A tyrosine on a strand of the target, a bacterial DUF2958 domain-containing protein, lies amid a patch of aromatic and acidic side chains. A 68-residue minibinder rests its first helix across this patch.

Target sequence: MKLVTKALEKLFAKYPTYSQDGKMYDAVVIAKFFMPWSNFTWYVTEACKLANGDYEFFGYVDGLEGEFGYFTLSELQSLRGRYGLRVERDMYFDCGKTTLAKVLNKNKVAC

Starting binder: QTVAEYRARRALAKAKQDIRLAVRASGGSMSNDEIRREIEQAIRELERRYPDFSPFFRRAERELLAAL

The two are predicted to dock like this:
């Protein structure tokens, strides 16, 4: 499946790298990608289109231990699961409408 | 726990990402000595920008160099 659509590119242009710096968990989430064969989920909060056409993302990687980090579109596209499974875009996620804090609270019981 | 700590951690993450991208762009032509120099330079710069976080950056440096 296509991870970055034209609609997403328009949204990404509104949230360039460092545009949400310092917001931490109050940052608006502009895309959600996930591994269908594991619990790894990428919540994008900032994006920059690179000269070679790739994207550099900043966001929150939720898997073994959640943490903020940088990752690229090409890195996500390179990941492979069994039976040809690939990283997918959550098409039901309301991009640009919620914060990281709200998303993580919905998906996890606060311990 | 503070904005300063968050910014220091983010700056480290960016430095690591920039090195990873440079290595990929080289097509594997960067030697371990060249990569080591890039790591050491990045860490020294982070220590200058965030002097209170030097122990954290030095630990990260040791981990990065060990992975070469």
């Amino acid at each position: 499946m296509k991870l970055v659509t034209k609609a997403l590119e328009k949204l990404f242009a509104k949230y360039p790298t460092y545009s949400q710096d310092g917001k931490m968990y109050d940052a608006v989430v502009i895309a959600k990608f996930f591994m269908p064969w594991s619990n790894f989920t990428w919540y994008v909060t900032e994006a920059c289109k690179l000269a070679n056409g790739d994207y550099e993302f900043f966001g929150y990687v939720d898997g073994l231990e959640g943490e903020f980090g940088y990752f690229t579109l090409s890195e996500l596209q390179s990941l492979r699961g069994r039976y040809g499974l690939r990283v997918e875009r959550d098409m039901y996620f309301d991009c640009g409408k919620t914060t990281l804090a709200k998303v993580l609270n919905k998906n996890k019981v606060a311990c | 726990q503070t904005v300063a700590e968050y910014r220091a951690r983010r700056a480290l993450a960016k430095a690591k990402q920039d090195i990873r991208l440079a290595v990929r762009a080289s097509g594997g032509s960067m030697s371990n000595d060249e990569i080591r120099r890039e790591i050491e330079q990045a860490i020294r710069e982070l220590e200058r920008r965030y002097p209170d976080f030097s122990p954290f950056f030095r630990r990260a440096e040791r981990e990065l160099l060990a992975a070469l």

Every structure and binding effect described here is a computational prediction, not a measurement.

At the start, binder residues R10, A13, K14 and Q17 surround that tyrosine, target Y70. Binder Y6 lies against target G22, M24 and F68, while binder R7, R10, K14, R20 and R24 form salt bridges with the target's acidic residues. Each trial makes substitutions in the parent, the best binder so far.

The first trial changes A to S at position 13, and one would expect the variant to bind more tightly than the parent. Alanine simply rests against target Y70, whereas serine hydrogen-bonds to its backbone, and binder Q17 gains a hydrogen bond to target E75. A small hydroxyl probably suits this spot because it can satisfy a backbone group without crowding it. S13 is kept.

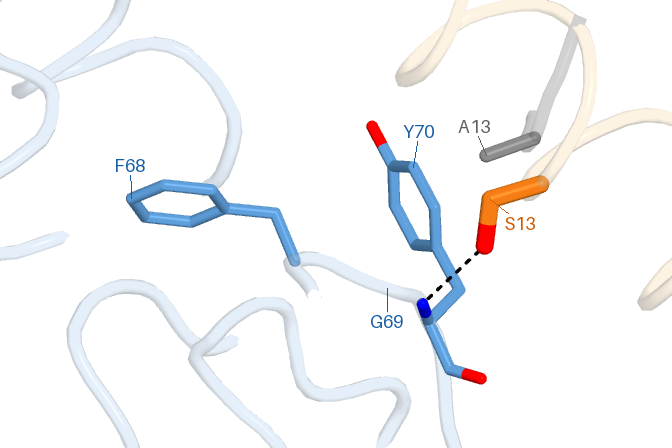
A to S at position 13 beside target F68, G69 and Y70, with the old side chain gray, the new one orange and target residues blue. Here and below, any dashes link polar atoms that lie close in one sampled model; the text follows the consensus of the predictions, so the two can differ.

Next come Y to F at position 6 and R to Q at position 20, and the predicted verdict is essentially unchanged binding. Phenylalanine preserves the ring's contacts with target M24, F58 and F68 and adds G22. Glutamine only grazes target E75, giving up arginine's salt bridge there and its hydrogen bond to the Y70 backbone. Both changes may be harmless, or they may offset each other. Neither is kept.

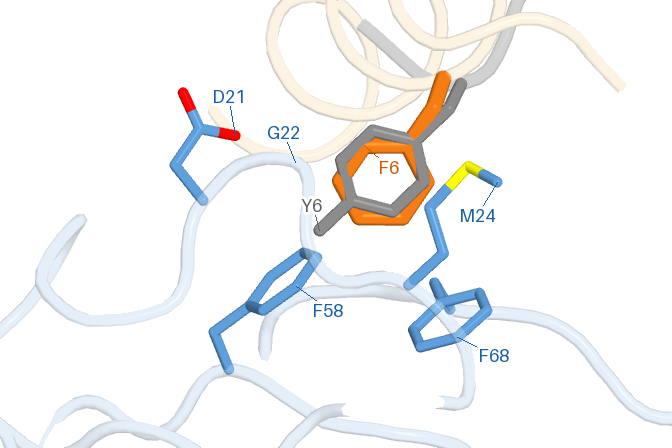
Y to F at position 6, with target G22, M24, F58 and F68.

Combining Y to K at position 6 with R to H at position 7 is predicted to be strongly unfavorable for binding. In the parent, Y6 nestles among target M24, F58 and F68, and R7 pairs with target D21. The variant cannot be placed reliably on the target. A charge replacing a ring in a hydrophobic patch is a plausible cause, but the substitutions are not tested separately. The parent stands.

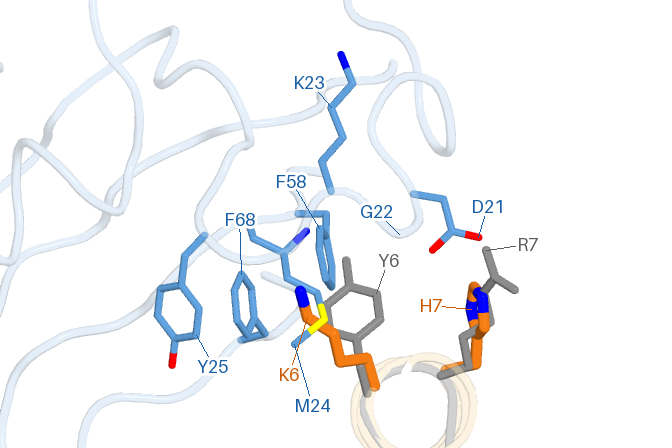
Y to K at position 6 and R to H at position 7, laid onto the parent's pose near target D21, M24, F58 and F68.

Changing Q to M at position 1 raises predicted binding. In the loop preceding the first helix, glutamine touches target M24, whereas methionine lies against target F68. Its flexible, nonpolar side chain likely makes a good partner for the aromatic ring. M1 is carried forward.

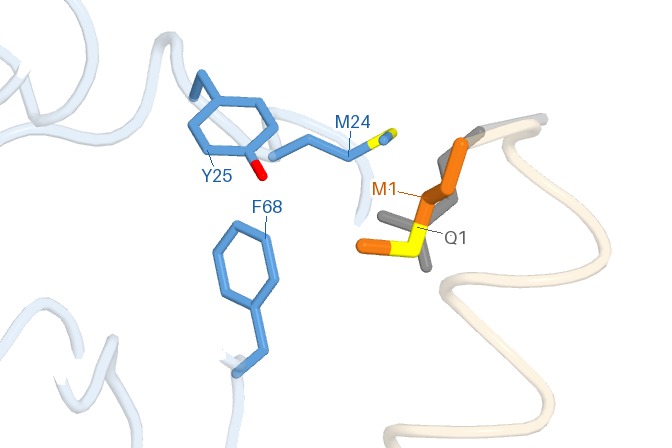
Q to M at position 1, with target M24, Y25 and F68.

With A to R at position 22, one would expect binding about as tight as the parent's. Although this position belongs to the first helix, neither side chain makes lasting contact with the target, so the added charge apparently finds no partner. Alanine stays.

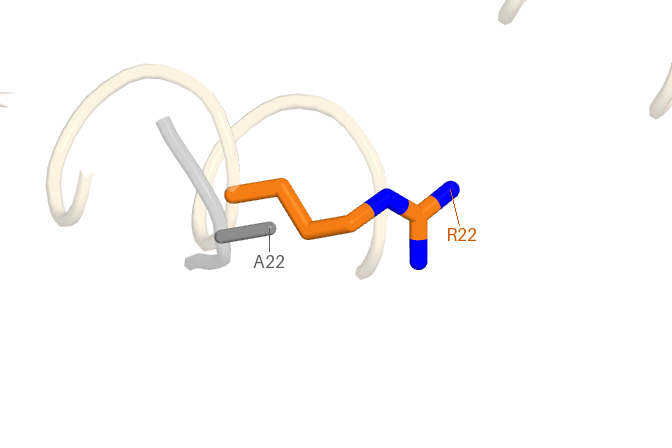
A to R at position 22, with no target residue close enough to draw.

The computed verdict on S to A at position 54 is much the same binding. This residue sits in the binder's third helix and has no stable contact with the target in either form. Serine stays.

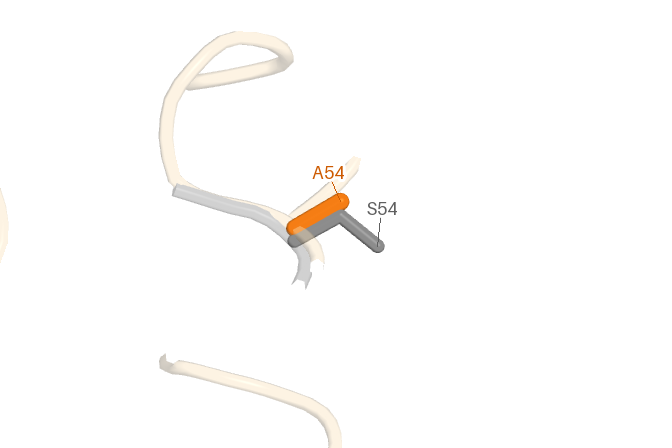
S to A at position 54, with no target residue close enough to draw.

Pairing R to K at position 7 with L to Y at position 21 is modelled as roughly neutral for binding. Lysine maintains the salt bridge to target D21. At position 21, leucine's contact with target T72 gives way to tyrosine's contact with L50 and hydrogen bond to N52, while binder Q17 loses its hydrogen bond to target E75. Gains and losses may balance, and the parent is retained.

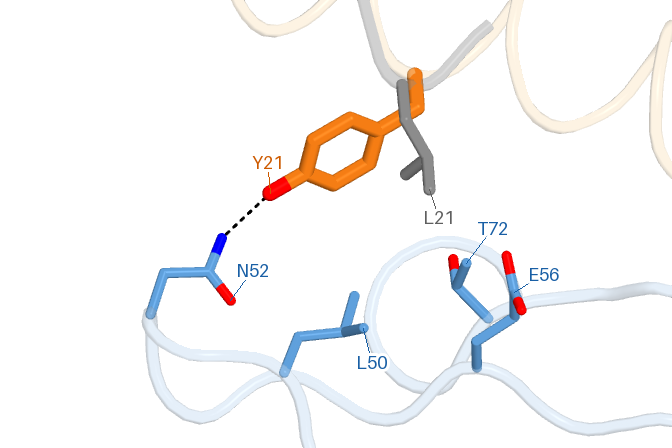
L to Y at position 21, with target L50, N52, E56 and T72.

On its own, R to N at position 7 keeps predicted binding about steady. The shorter, uncharged asparagine loses the salt bridge to target D21 and finds no lasting replacement. That bridge therefore seems dispensable, perhaps because binder R10 also pairs with D21. With nothing gained, R7 remains.

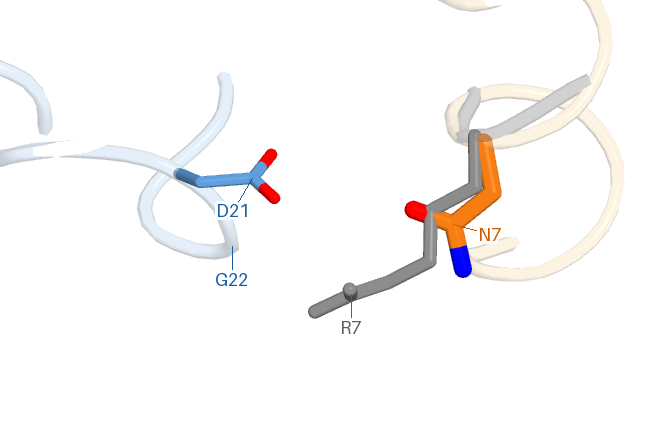
R to N at position 7, with target D21 and G22.

Given R to K at position 7 together with R to Q at position 10, one would expect far weaker binding. The parent's R10 lies against target Y18, F58 and Y70, hydrogen-bonds to Y70, and forms salt bridges with D21 and E46. The variant has no dependable binding geometry and is discarded. Since lysine at position 7 is tolerated in an earlier pairing, suspicion falls on the glutamine, which lacks arginine's charge and reach.

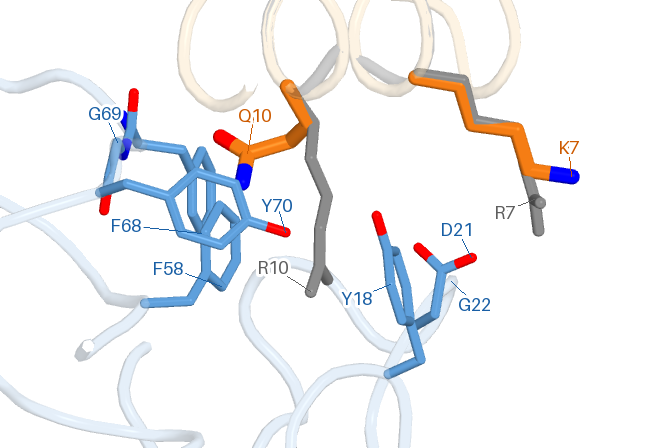
R to Q at position 10 and R to K at position 7, laid onto the parent's pose near target Y18, D21, F58 and Y70.

For K to L at position 14, the predicted verdict is reduced binding. Both side chains touch target Y70, but only lysine forms a salt bridge with target E56. Hydrophobic contact alone appears insufficient beside this carboxylate, and K14 stays.

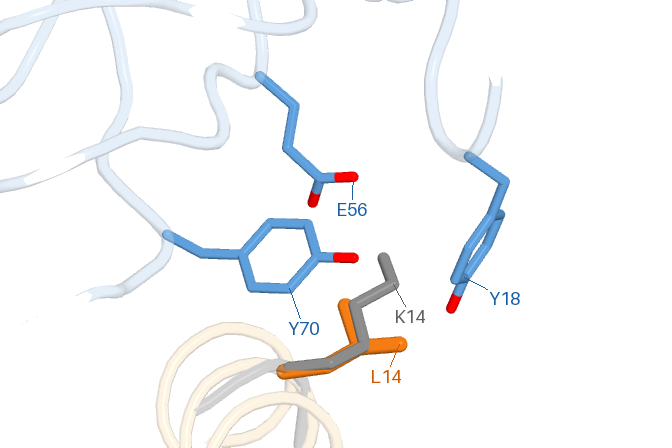
K to L at position 14, with target Y18, E56 and Y70.

The substitution R to M at position 10 is computed to be highly unfavorable for binding. Methionine is long and could in principle lie among the target's rings, but it cannot reproduce arginine's salt bridges to target D21 and E46. No trustworthy pose emerges, which suggests that the charged tip helps to locate the whole binder. R10 is retained.

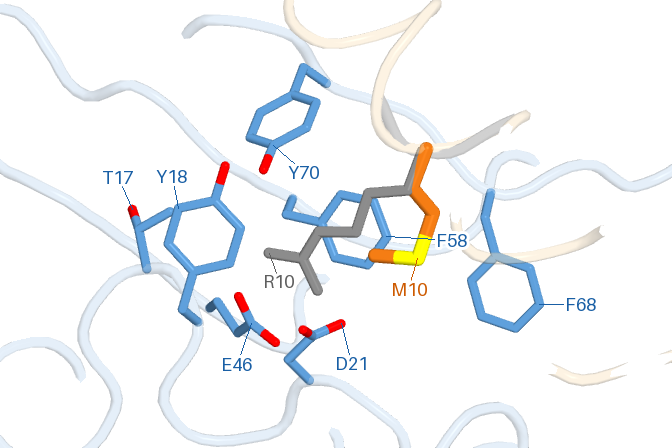
R to M at position 10, laid onto the parent's pose near target Y18, D21, E46, F58 and Y70.

In the next trial, Q to R at position 17 lowers predicted binding. Arginine still touches target Y70 but exchanges the hydrogen bond to E75 for packing and a salt bridge with E56. Binder D18 also ceases to lie near the like charge of target E56. These changes look helpful, so the contacts do not explain the result. The parent is unchanged.

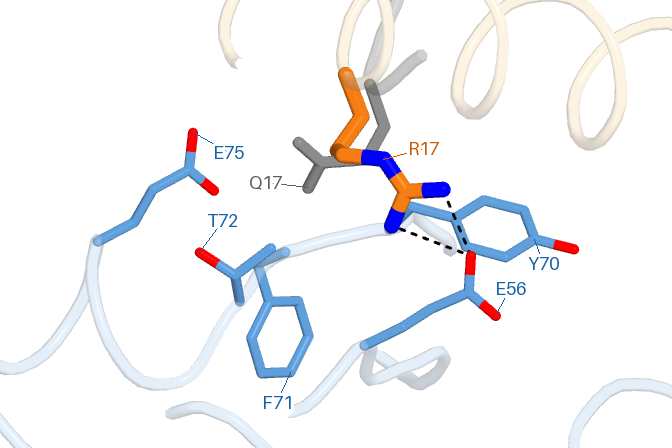
Q to R at position 17, with target E56, Y70, T72 and E75.

With V to I at position 3 and Q to L at position 17, one would expect tighter binding than the parent's. Valine only brushes target M24, whereas the larger isoleucine settles against both G22 and M24. Leucine gives up the hydrogen bond to target E75 but fits against E56, Y70 and T72. Better nonpolar packing probably accounts for the gain, though neither substitution can be credited alone. Both are carried forward.

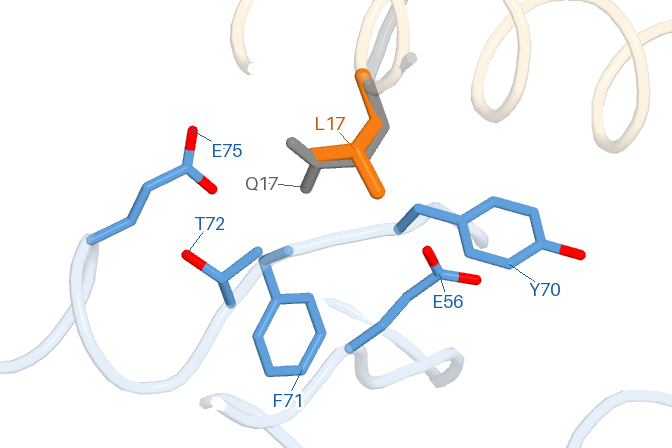
Q to L at position 17, with target E56, Y70, T72 and E75.

The modelled verdict on R to F at position 10 is greatly reduced binding. Arginine's network around target Y18, D21, E46, F58 and Y70 disappears, and the binder adopts a different pose, with phenylalanine against target V61, E67 and G69. An uncharged ring seems a poor match for a site that is acidic as well as aromatic. The variant is set aside.

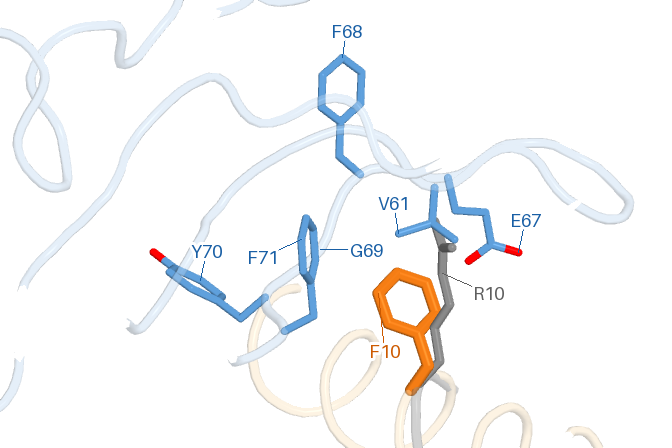
R to F at position 10, with the parent laid onto the new pose near target V61, E67 and G69.

Changing L to R at position 17 is predicted to be unfavorable for binding. Arginine again pairs with target E56, and binder D18 again no longer sits near that charge, but leucine's contact with target T72 is lost. That loss cannot explain why arginine also trails glutamine. Possibly the new bridge adds little because binder K14 already serves E56. L17 stays.

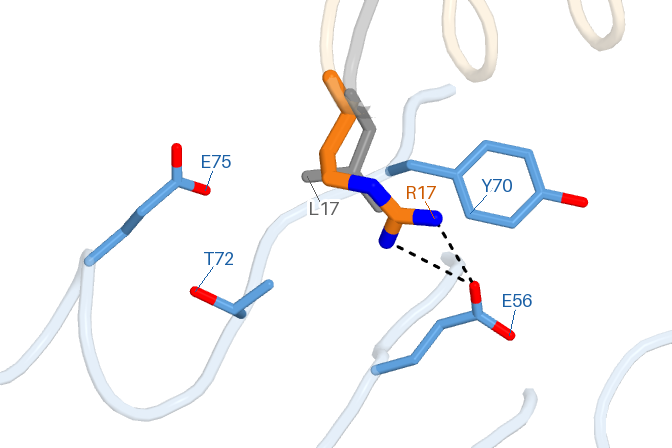
L to R at position 17, with target E56, Y70, T72 and E75.

Here R to K at position 10 lowers predicted binding. Lysine preserves the contacts with target Y18, F58 and Y70 and the salt bridge to D21, but loses the bridge to E46 and the hydrogen bond to Y70. The penalty is smaller than with uncharged replacements, suggesting that charge does part of the job and arginine's broad guanidinium group does the rest. R10 remains.

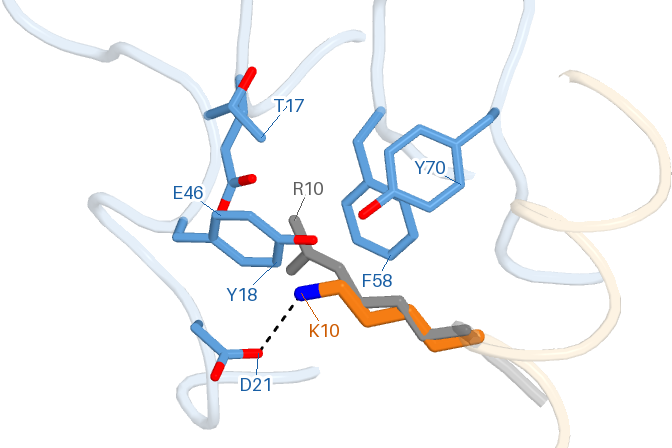
R to K at position 10, with target Y18, D21, E46, F58 and Y70.

The best design carries Q to M at position 1, V to I at position 3, A to S at position 13 and Q to L at position 17. It is predicted to bind far better than the starting binder, with a confidently modelled interface.

Final binder: MTIAEYRARRALSKAKLDIRLAVRASGGSMSNDEIRREIEQAIRELERRYPDFSPFFRRAERELLAAL

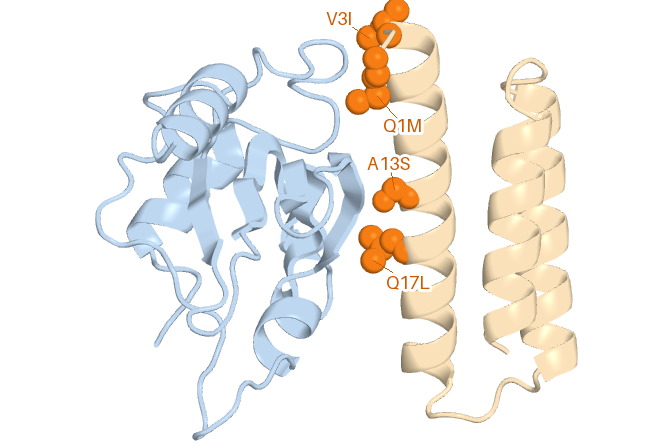
The final complex, with the target pale blue, the binder pale orange and side chains that differ from the start shown as orange spheres.

Against this target, the predictions favor a helix anchored by arginine at position 10, where it meets the rings of target Y18, F58 and Y70 and the charges of D21 and E46. Around target Y70, they favor a small hydrogen-bonding serine at binder position 13 and a positive lysine at 14 to pair with target E56. Nonpolar contacts complete the interface: methionine at position 1 against target F68, probably an aromatic ring at 6 against target M24, F58 and F68, and isoleucine at 3 with leucine at 17, supported only as a pair.

Binder positions 7, 22 and 54 tolerate the single substitutions tried, and 20 and 21 tolerate change in combination. The predictions argue against replacing R10, even with lysine, removing the charge at position 14, placing arginine at 17, or combining lysine at 6 with histidine at 7. Although the site is acidic, they reward positive charge only at particular positions.